User: A binder for this site on DNA polymerase subunit beta from Oscillatoriales has to cover exposed hydrophobic side chains on a helix while accommodating the polar and charged groups around them. How can a nanobody do both?

Target: MKIREILQQKREEILNLAAQHGASNIRIFGSVARDEEREDSDIDFLVDMESDRSLLDRIGLIQDLEDLLGLSTVLK

Starting nanobody: QVQLQESGGGLVQAGGSLRLSCAASGNISGITAKGWYRQAPGKEREFVAGIARTLPEYADSVKGRFTISRDNAKNTVYLQMNSLKPEDTAVYYCAAALPGYKGNYWGQGTQVTVSS

Predicted starting complex, target first:
Amino acid sequence: MKIREILQQKREEILNLAAQHGASNIRIFGSVARDEEREDSDIDFLVDMESDRSLLDRIGLIQDLEDLLGLSTVLK
Amino acid sequence: QVQLQESGGGLVQAGGSLRLSCAASGNISGITAKGWYRQAPGKEREFVAGIARTLPEYADSVKGRFTISRDNAKNTVYLQMNSLKPEDTAVYYCAAALPGYKGNYWGQGTQVTVSS
């Protein structure tokens, strides 16, 4: 199953997790966005964080996304 | 409310080690991540290390020297600080983030002083 298909299946869950941590406008980039991913590829997300959120909120979001997706995740 | 209590600070010579502890109590079930910030005299408070359930992150200045870990049974997070340098001298603050809350909870801080 392609990573893009997994992301579409879990779209609502991803958006809910982002909102819980104060993140909006979540998008993918990198190898997954270019359809060049391998099985060991990271999923690269780009988000807008609310101005009052800290690096701890960001760390929590990365953790929740990795737990949800079962895949290594990078957040920018 | 959440209460955070730091311990383990002190005076140490350069090259030495210290282990900081931060015990969390109160309404702690919603904490998404905990970590450490530090503030040297005349400087802004800066991130040192953080950990969610299992995922650690570090400031570049401490990578390879500091290790963050947690003991869930004790609701405690630890910062193992090795190869300490005088520039690590600061008040170290424990911090916790909760969903839906736009700030960190903070401890009162513990002083770390590294002599040359």

Model: All structures and outcomes here are computed, and none is measured. Numbering runs sequentially along each chain, without an antibody scheme.

Initially, binder Ala33, Tyr37, Phe47, Ala52 and Ala97 cover target Leu55, Leu56 and Ile59. The binder's CDR2 loop hydrogen-bonds to target Gln63 and forms salt bridges with target Asp64 and Asp67.

User: What does the first step, G35Q in CDR1, do?

Model: Predicted affinity falls sharply. Binder Gly35 grazes target Leu56, and with glutamine there is no reliable binding pose, perhaps because a side chain has no room. The starting design remains the current lead.

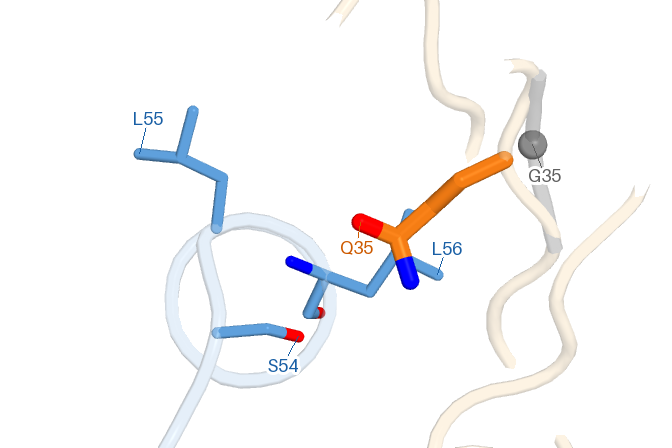
G35Q overlaid on the earlier pose near target Ser54, Leu55 and Leu56, with the old residue gray, the new orange and the target blue. Dashes in these pictures mark polar contacts in a single prediction; a bond that most other predictions lack is treated as absent in the text.

User: And E57R in CDR2?

Model: The predicted effect is positive, and this becomes the current lead. Both side chains rest against target Ile59, so the contacts do not explain the gain. A positive charge may better suit a site with several acidic residues.

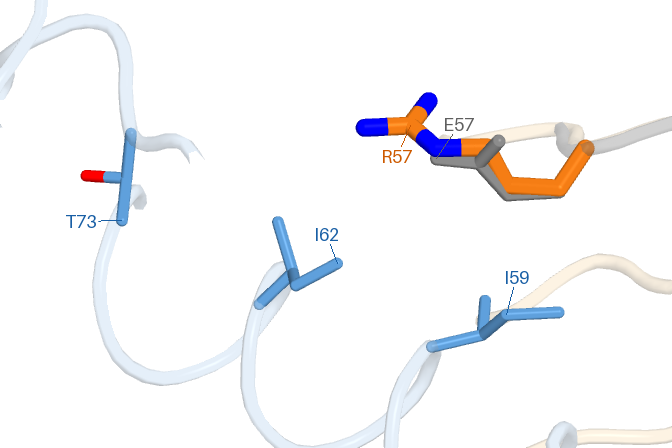
E57R with target Ile59, Ile62 and Thr73.

User: What about P99I in CDR3?

Model: Predicted affinity rises, and the substitution is kept. Binder Pro99 lies against target Gln20, whereas isoleucine also reaches target His21, plausibly burying more surface.

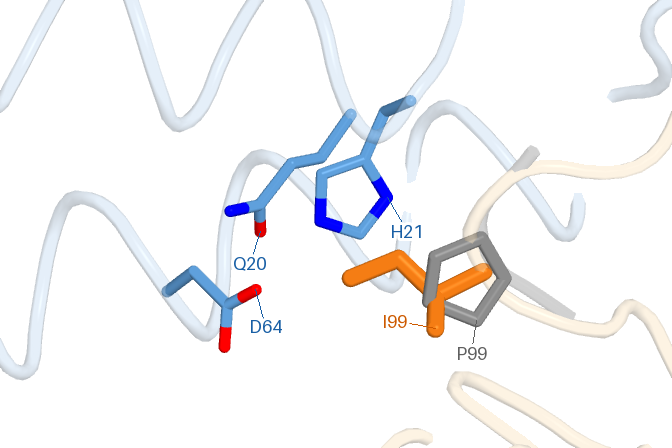
P99I with target Gln20, His21 and Asp64.

User: How does K102R, in the same loop, fare?

Model: The prediction is essentially unchanged, so lysine stays. Binder Lys102 contacts target Glu50 and Asp52. Arginine forms salt bridges with both but also approaches target Arg53, where repulsion may cancel the benefit.

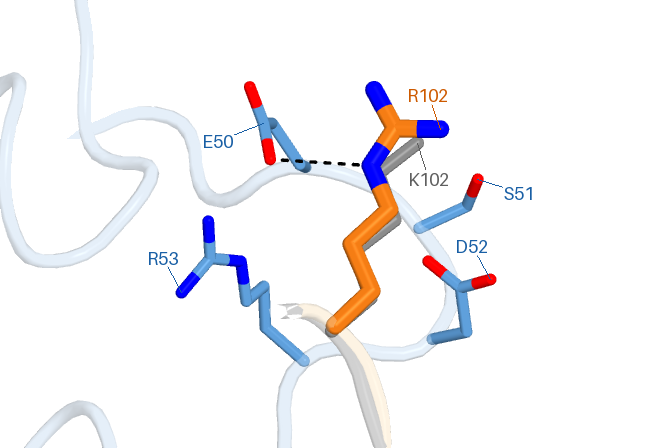
K102R with target Glu50, Ser51, Asp52 and Arg53.

User: Suppose A52S in CDR2 comes with A97N, G100Q and G103R in CDR3?

Model: That variant is far less likely to bind, by the model, and is dropped. In the current lead, binder Ala52 meets target Ile59 and Gln63, and binder Ala97 meets target Leu56. Binder Gly100 and Gly103 form backbone-to-backbone hydrogen bonds with target Gln20 and Asp52, respectively. No dependable pose remains. Polar groups on the hydrophobic patch or the loss of flexible glycines could be responsible.

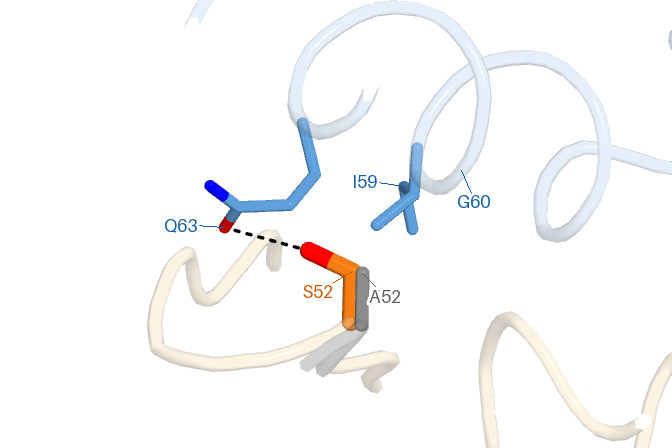
A52S with target Ile59, Gly60 and Gln63.

User: What of L55F in CDR2 with A96G, G100P and G103K in CDR3?

Model: It underperforms heavily in silico and is discarded. Binder Phe55 keeps leucine's contacts with target Ile62 and Gln63, and binder position 96 still skims target Leu56. However, the backbone bonds to target Gln20 and Asp52 both disappear. Proline lacks an amide hydrogen and lysine is more restricted in backbone shape than glycine, so the loop may be distorted, though no single substitution can be blamed.

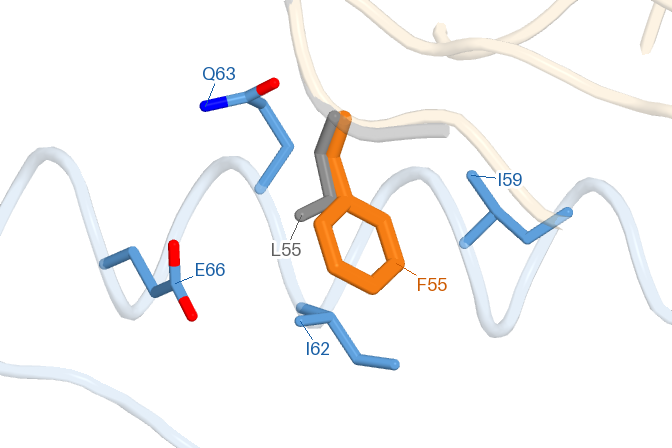
L55F with target Ile59, Ile62, Gln63 and Glu66.

User: And I51Y in CDR2 with A97F, I99Q and G100W?

Model: The predicted effect is strongly negative, so the current lead stands. Binder Ile51 only brushes target Ile59, while the other original residues engage target Leu56, Gln20 and His21. The variant cannot be placed with confidence. Three new aromatic side chains may crowd the interface.

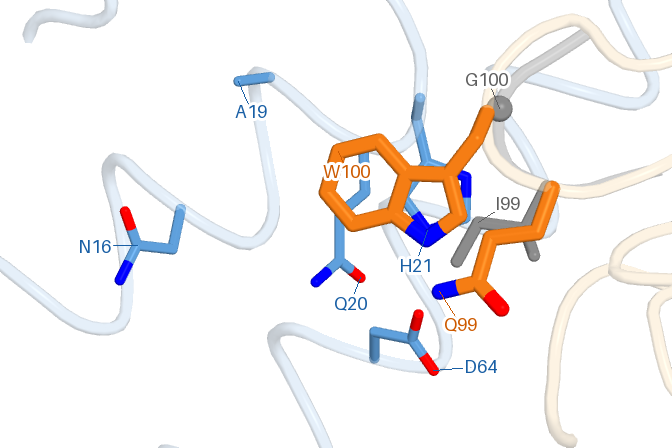
G100W and I99Q overlaid on the earlier pose near target Asn16, Ala19, Gln20, His21 and Asp64.

User: What happens with T32P and K34I in CDR1, plus R57E and, in CDR3, Y101E?

Model: This is a poorer predicted binder and is not kept. The four positions retain their respective contacts with target His21, Leu56, Ile59 and Arg53, and binder Ala97 gains one with target Asp57, so contacts do not account for the decline. Undoing the favorable E57R probably contributes.

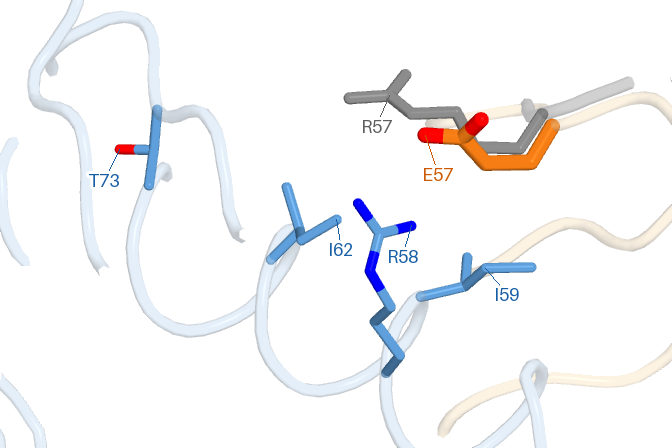
R57E with target Arg58, Ile59, Ile62 and Thr73.

User: How about T32L alone?

Model: Predicted affinity falls, so threonine stays. Leucine also lies against target His21, but binder Ile99 loses its contact with that histidine, and binder Gly100 loses its bond to target Gln20. The larger side chain may displace CDR3.

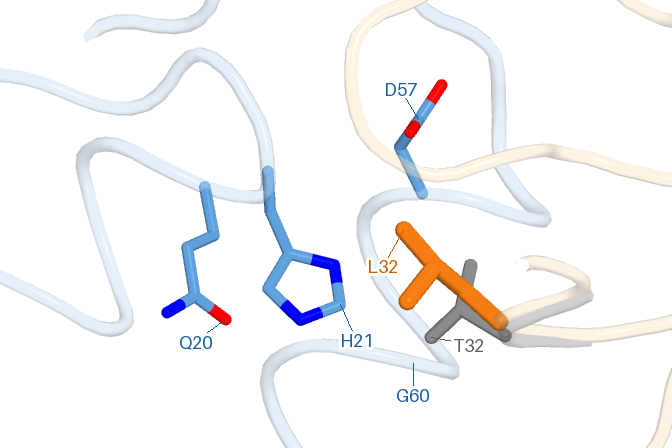
T32L with target Gln20, His21, Asp57 and Gly60.

User: And a step combining T32A, K34M, Y101E and, in CDR2, P56A?

Model: It outperforms the current lead in silico, and all four substitutions carry forward. Binder Ala32 only grazes target His21 and Gly60, where threonine sat against the histidine. Binder Met34 still brushes target Leu56, and binder position 56 has no lasting contact before or after. Binder Glu101 keeps the backbone hydrogen bond to target Arg53 and may complement its charge, though no salt bridge appears. Binder Ala97 gains target Asp57, while binder Ile99 loses target His21. The credit cannot be assigned to one substitution.

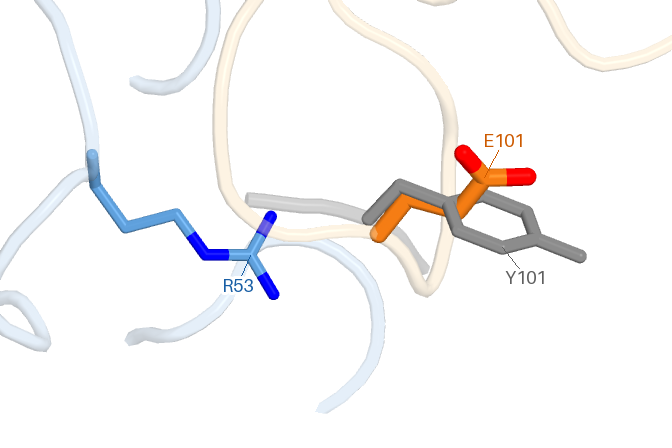
Y101E with target Arg53.

User: What does R53L do in the binder's CDR2?

Model: It makes the design less likely to bind, by the model, so arginine is retained. Leucine preserves the packing and backbone bond with target Gln63 but gives up the salt bridge to target Asp67, the likely cause.

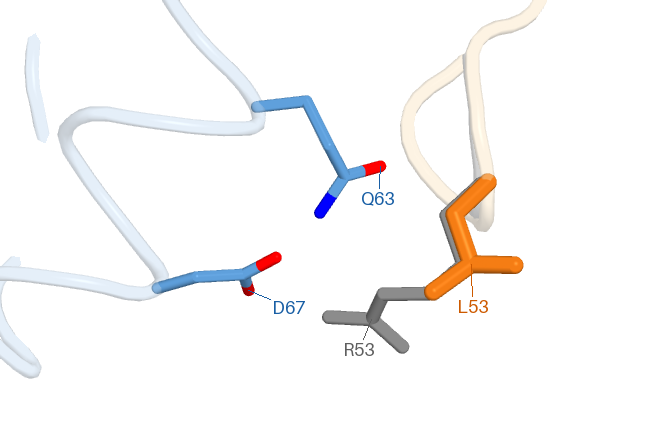
R53L with target Gln63 and Asp67.

User: And G50Y, also in CDR2?

Model: Predicted affinity falls steeply, and glycine stays. Binder Gly50 lightly touches target Leu56 and Ile59. Tyrosine yields no trustworthy pose, suggesting that its ring blocks the helix's approach.

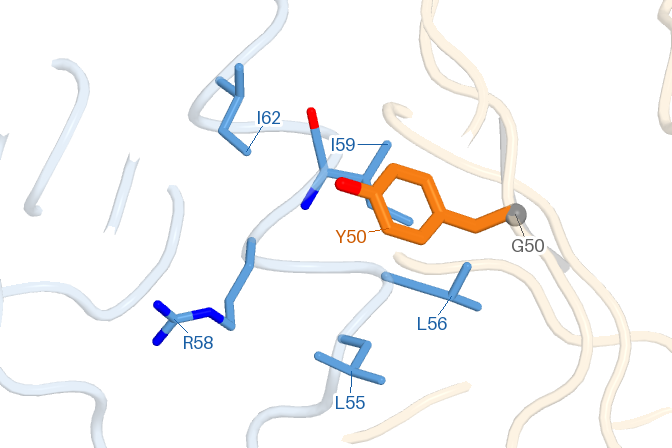
G50Y overlaid on the earlier pose near target Leu55, Leu56, Arg58, Ile59 and Ile62.

User: What about I28V in CDR1?

Model: The predicted effect is neutral, and the substitution is not adopted. Neither side chain makes persistent contact with the target.

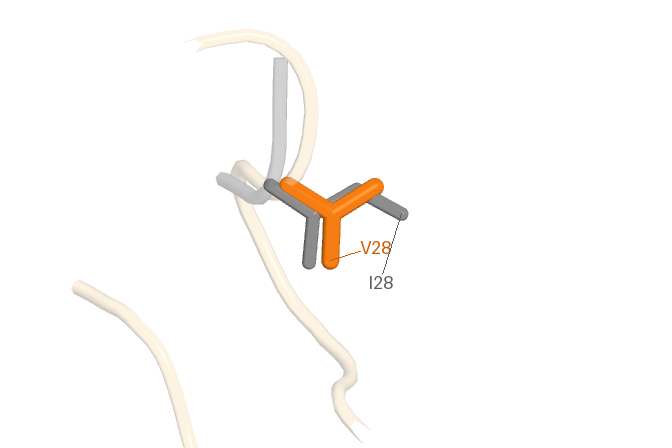
I28V, with no target residue near enough to draw.

User: How do A33L in CDR1, G50M and A52W in CDR2, and A95L in CDR3 fare together?

Model: They give a far poorer predicted binder, which is set aside. Binder Ala33 and Ala52 fit against target Leu56, Ile59 and Gln63, with binder Gly50 and Ala95 just touching that patch. Enlarging all four leaves no credible pose, probably because hydrophobic side chains help only where they fit.

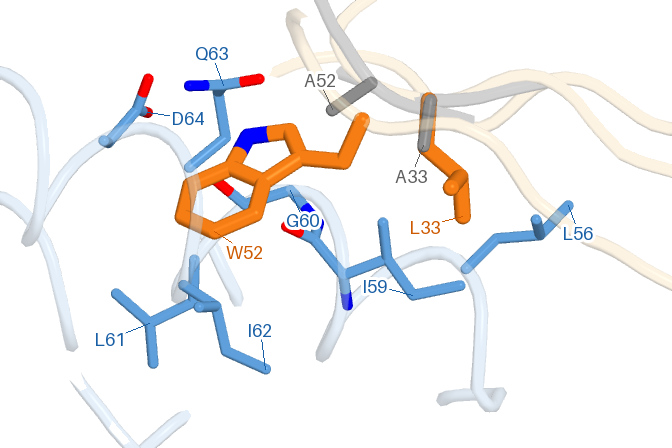
A52W and A33L overlaid on the earlier pose near target Leu56, Ile59, Gly60 and Gln63.

User: What about A32I, A56T, R57E and G103S?

Model: The combination underperforms by a wide margin in silico and is dropped. Binder Ile32 presses more closely on target His21 and Gly60, binder Thr56 makes no stable contact, and binder Glu57 still meets target Ile59. Binder Ser103 loses the backbone bond to target Asp52. Although binder Lys102 gains target Arg53, binder Ala33, Leu55 and Ala97 lose packing against target Ile59, Gln63 and Asp57, respectively. Crowding, charge reversal and the lost bond could all contribute.

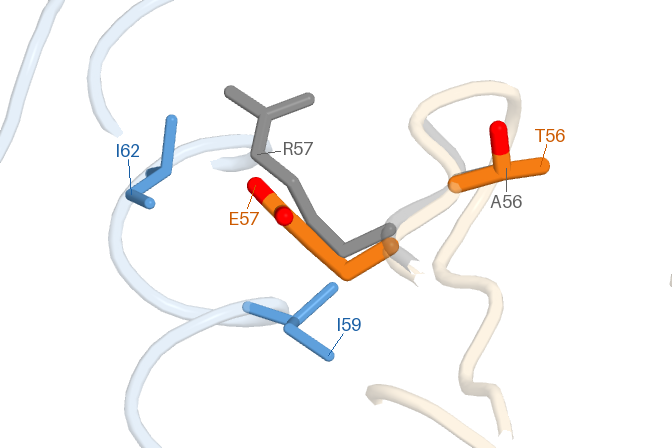
R57E and A56T with target Ile59 and Ile62.

User: And M34I?

Model: Predicted affinity holds about level, so methionine stays. Either residue only skims target Leu56.

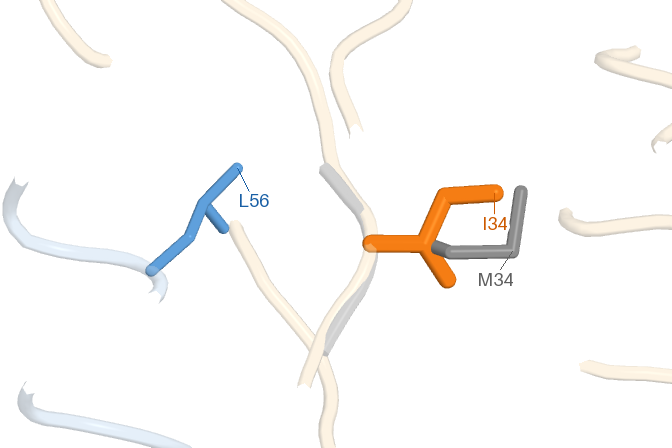
M34I with target Leu56.

User: Which design is best overall, and what does this target want?

Model: The best carries T32A, K34M, P56A, E57R, P99I and Y101E. It is a far better predicted binder than the start, with a confidently modelled interface.

Final nanobody: QVQLQESGGGLVQAGGSLRLSCAASGNISGIAAMGWYRQAPGKEREFVAGIARTLARYADSVKGRFTISRDNAKNTVYLQMNSLKPEDTAVYYCAAALIGEKGNYWGQGTQVTVSS

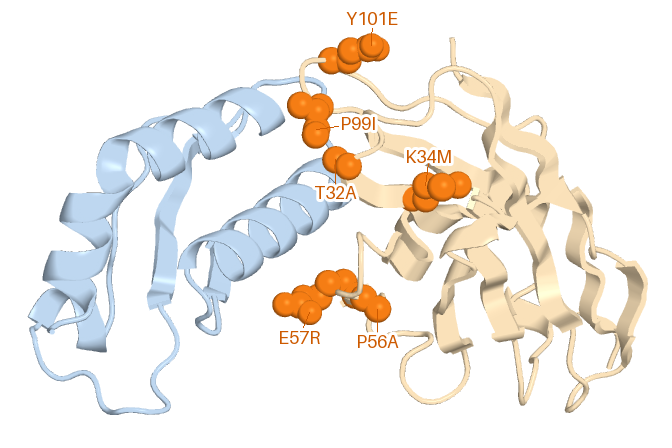
The final complex, with the target pale blue, the binder pale orange and side chains that differ from the start as orange spheres.

The predictions favor a close fit over target Leu55, Leu56 and Ile59, supplied by binder framework residues Tyr37 and Phe47 alongside small residues. Binder Gly35 and Gly50 each reject the larger replacement tried. Alanine appears suitable at binder positions 33, 52 and 97, though that evidence comes from combined substitutions.

Around this core, they favor binder Arg53 paired with target Asp67, arginine over glutamate at binder position 57, and binder Ile99 against target Gln20. Hydrogen bonds complete the interface, from CDR2 to target Gln63 and from CDR3 to target Gln20, Asp52, Arg53 and Ser54.

They argue against bulk at binder positions 32, 35 and 50 and against removing either CDR2 arginine. More tentatively, they discourage replacing binder Gly100 and Gly103, whose backbones bond directly to the target's.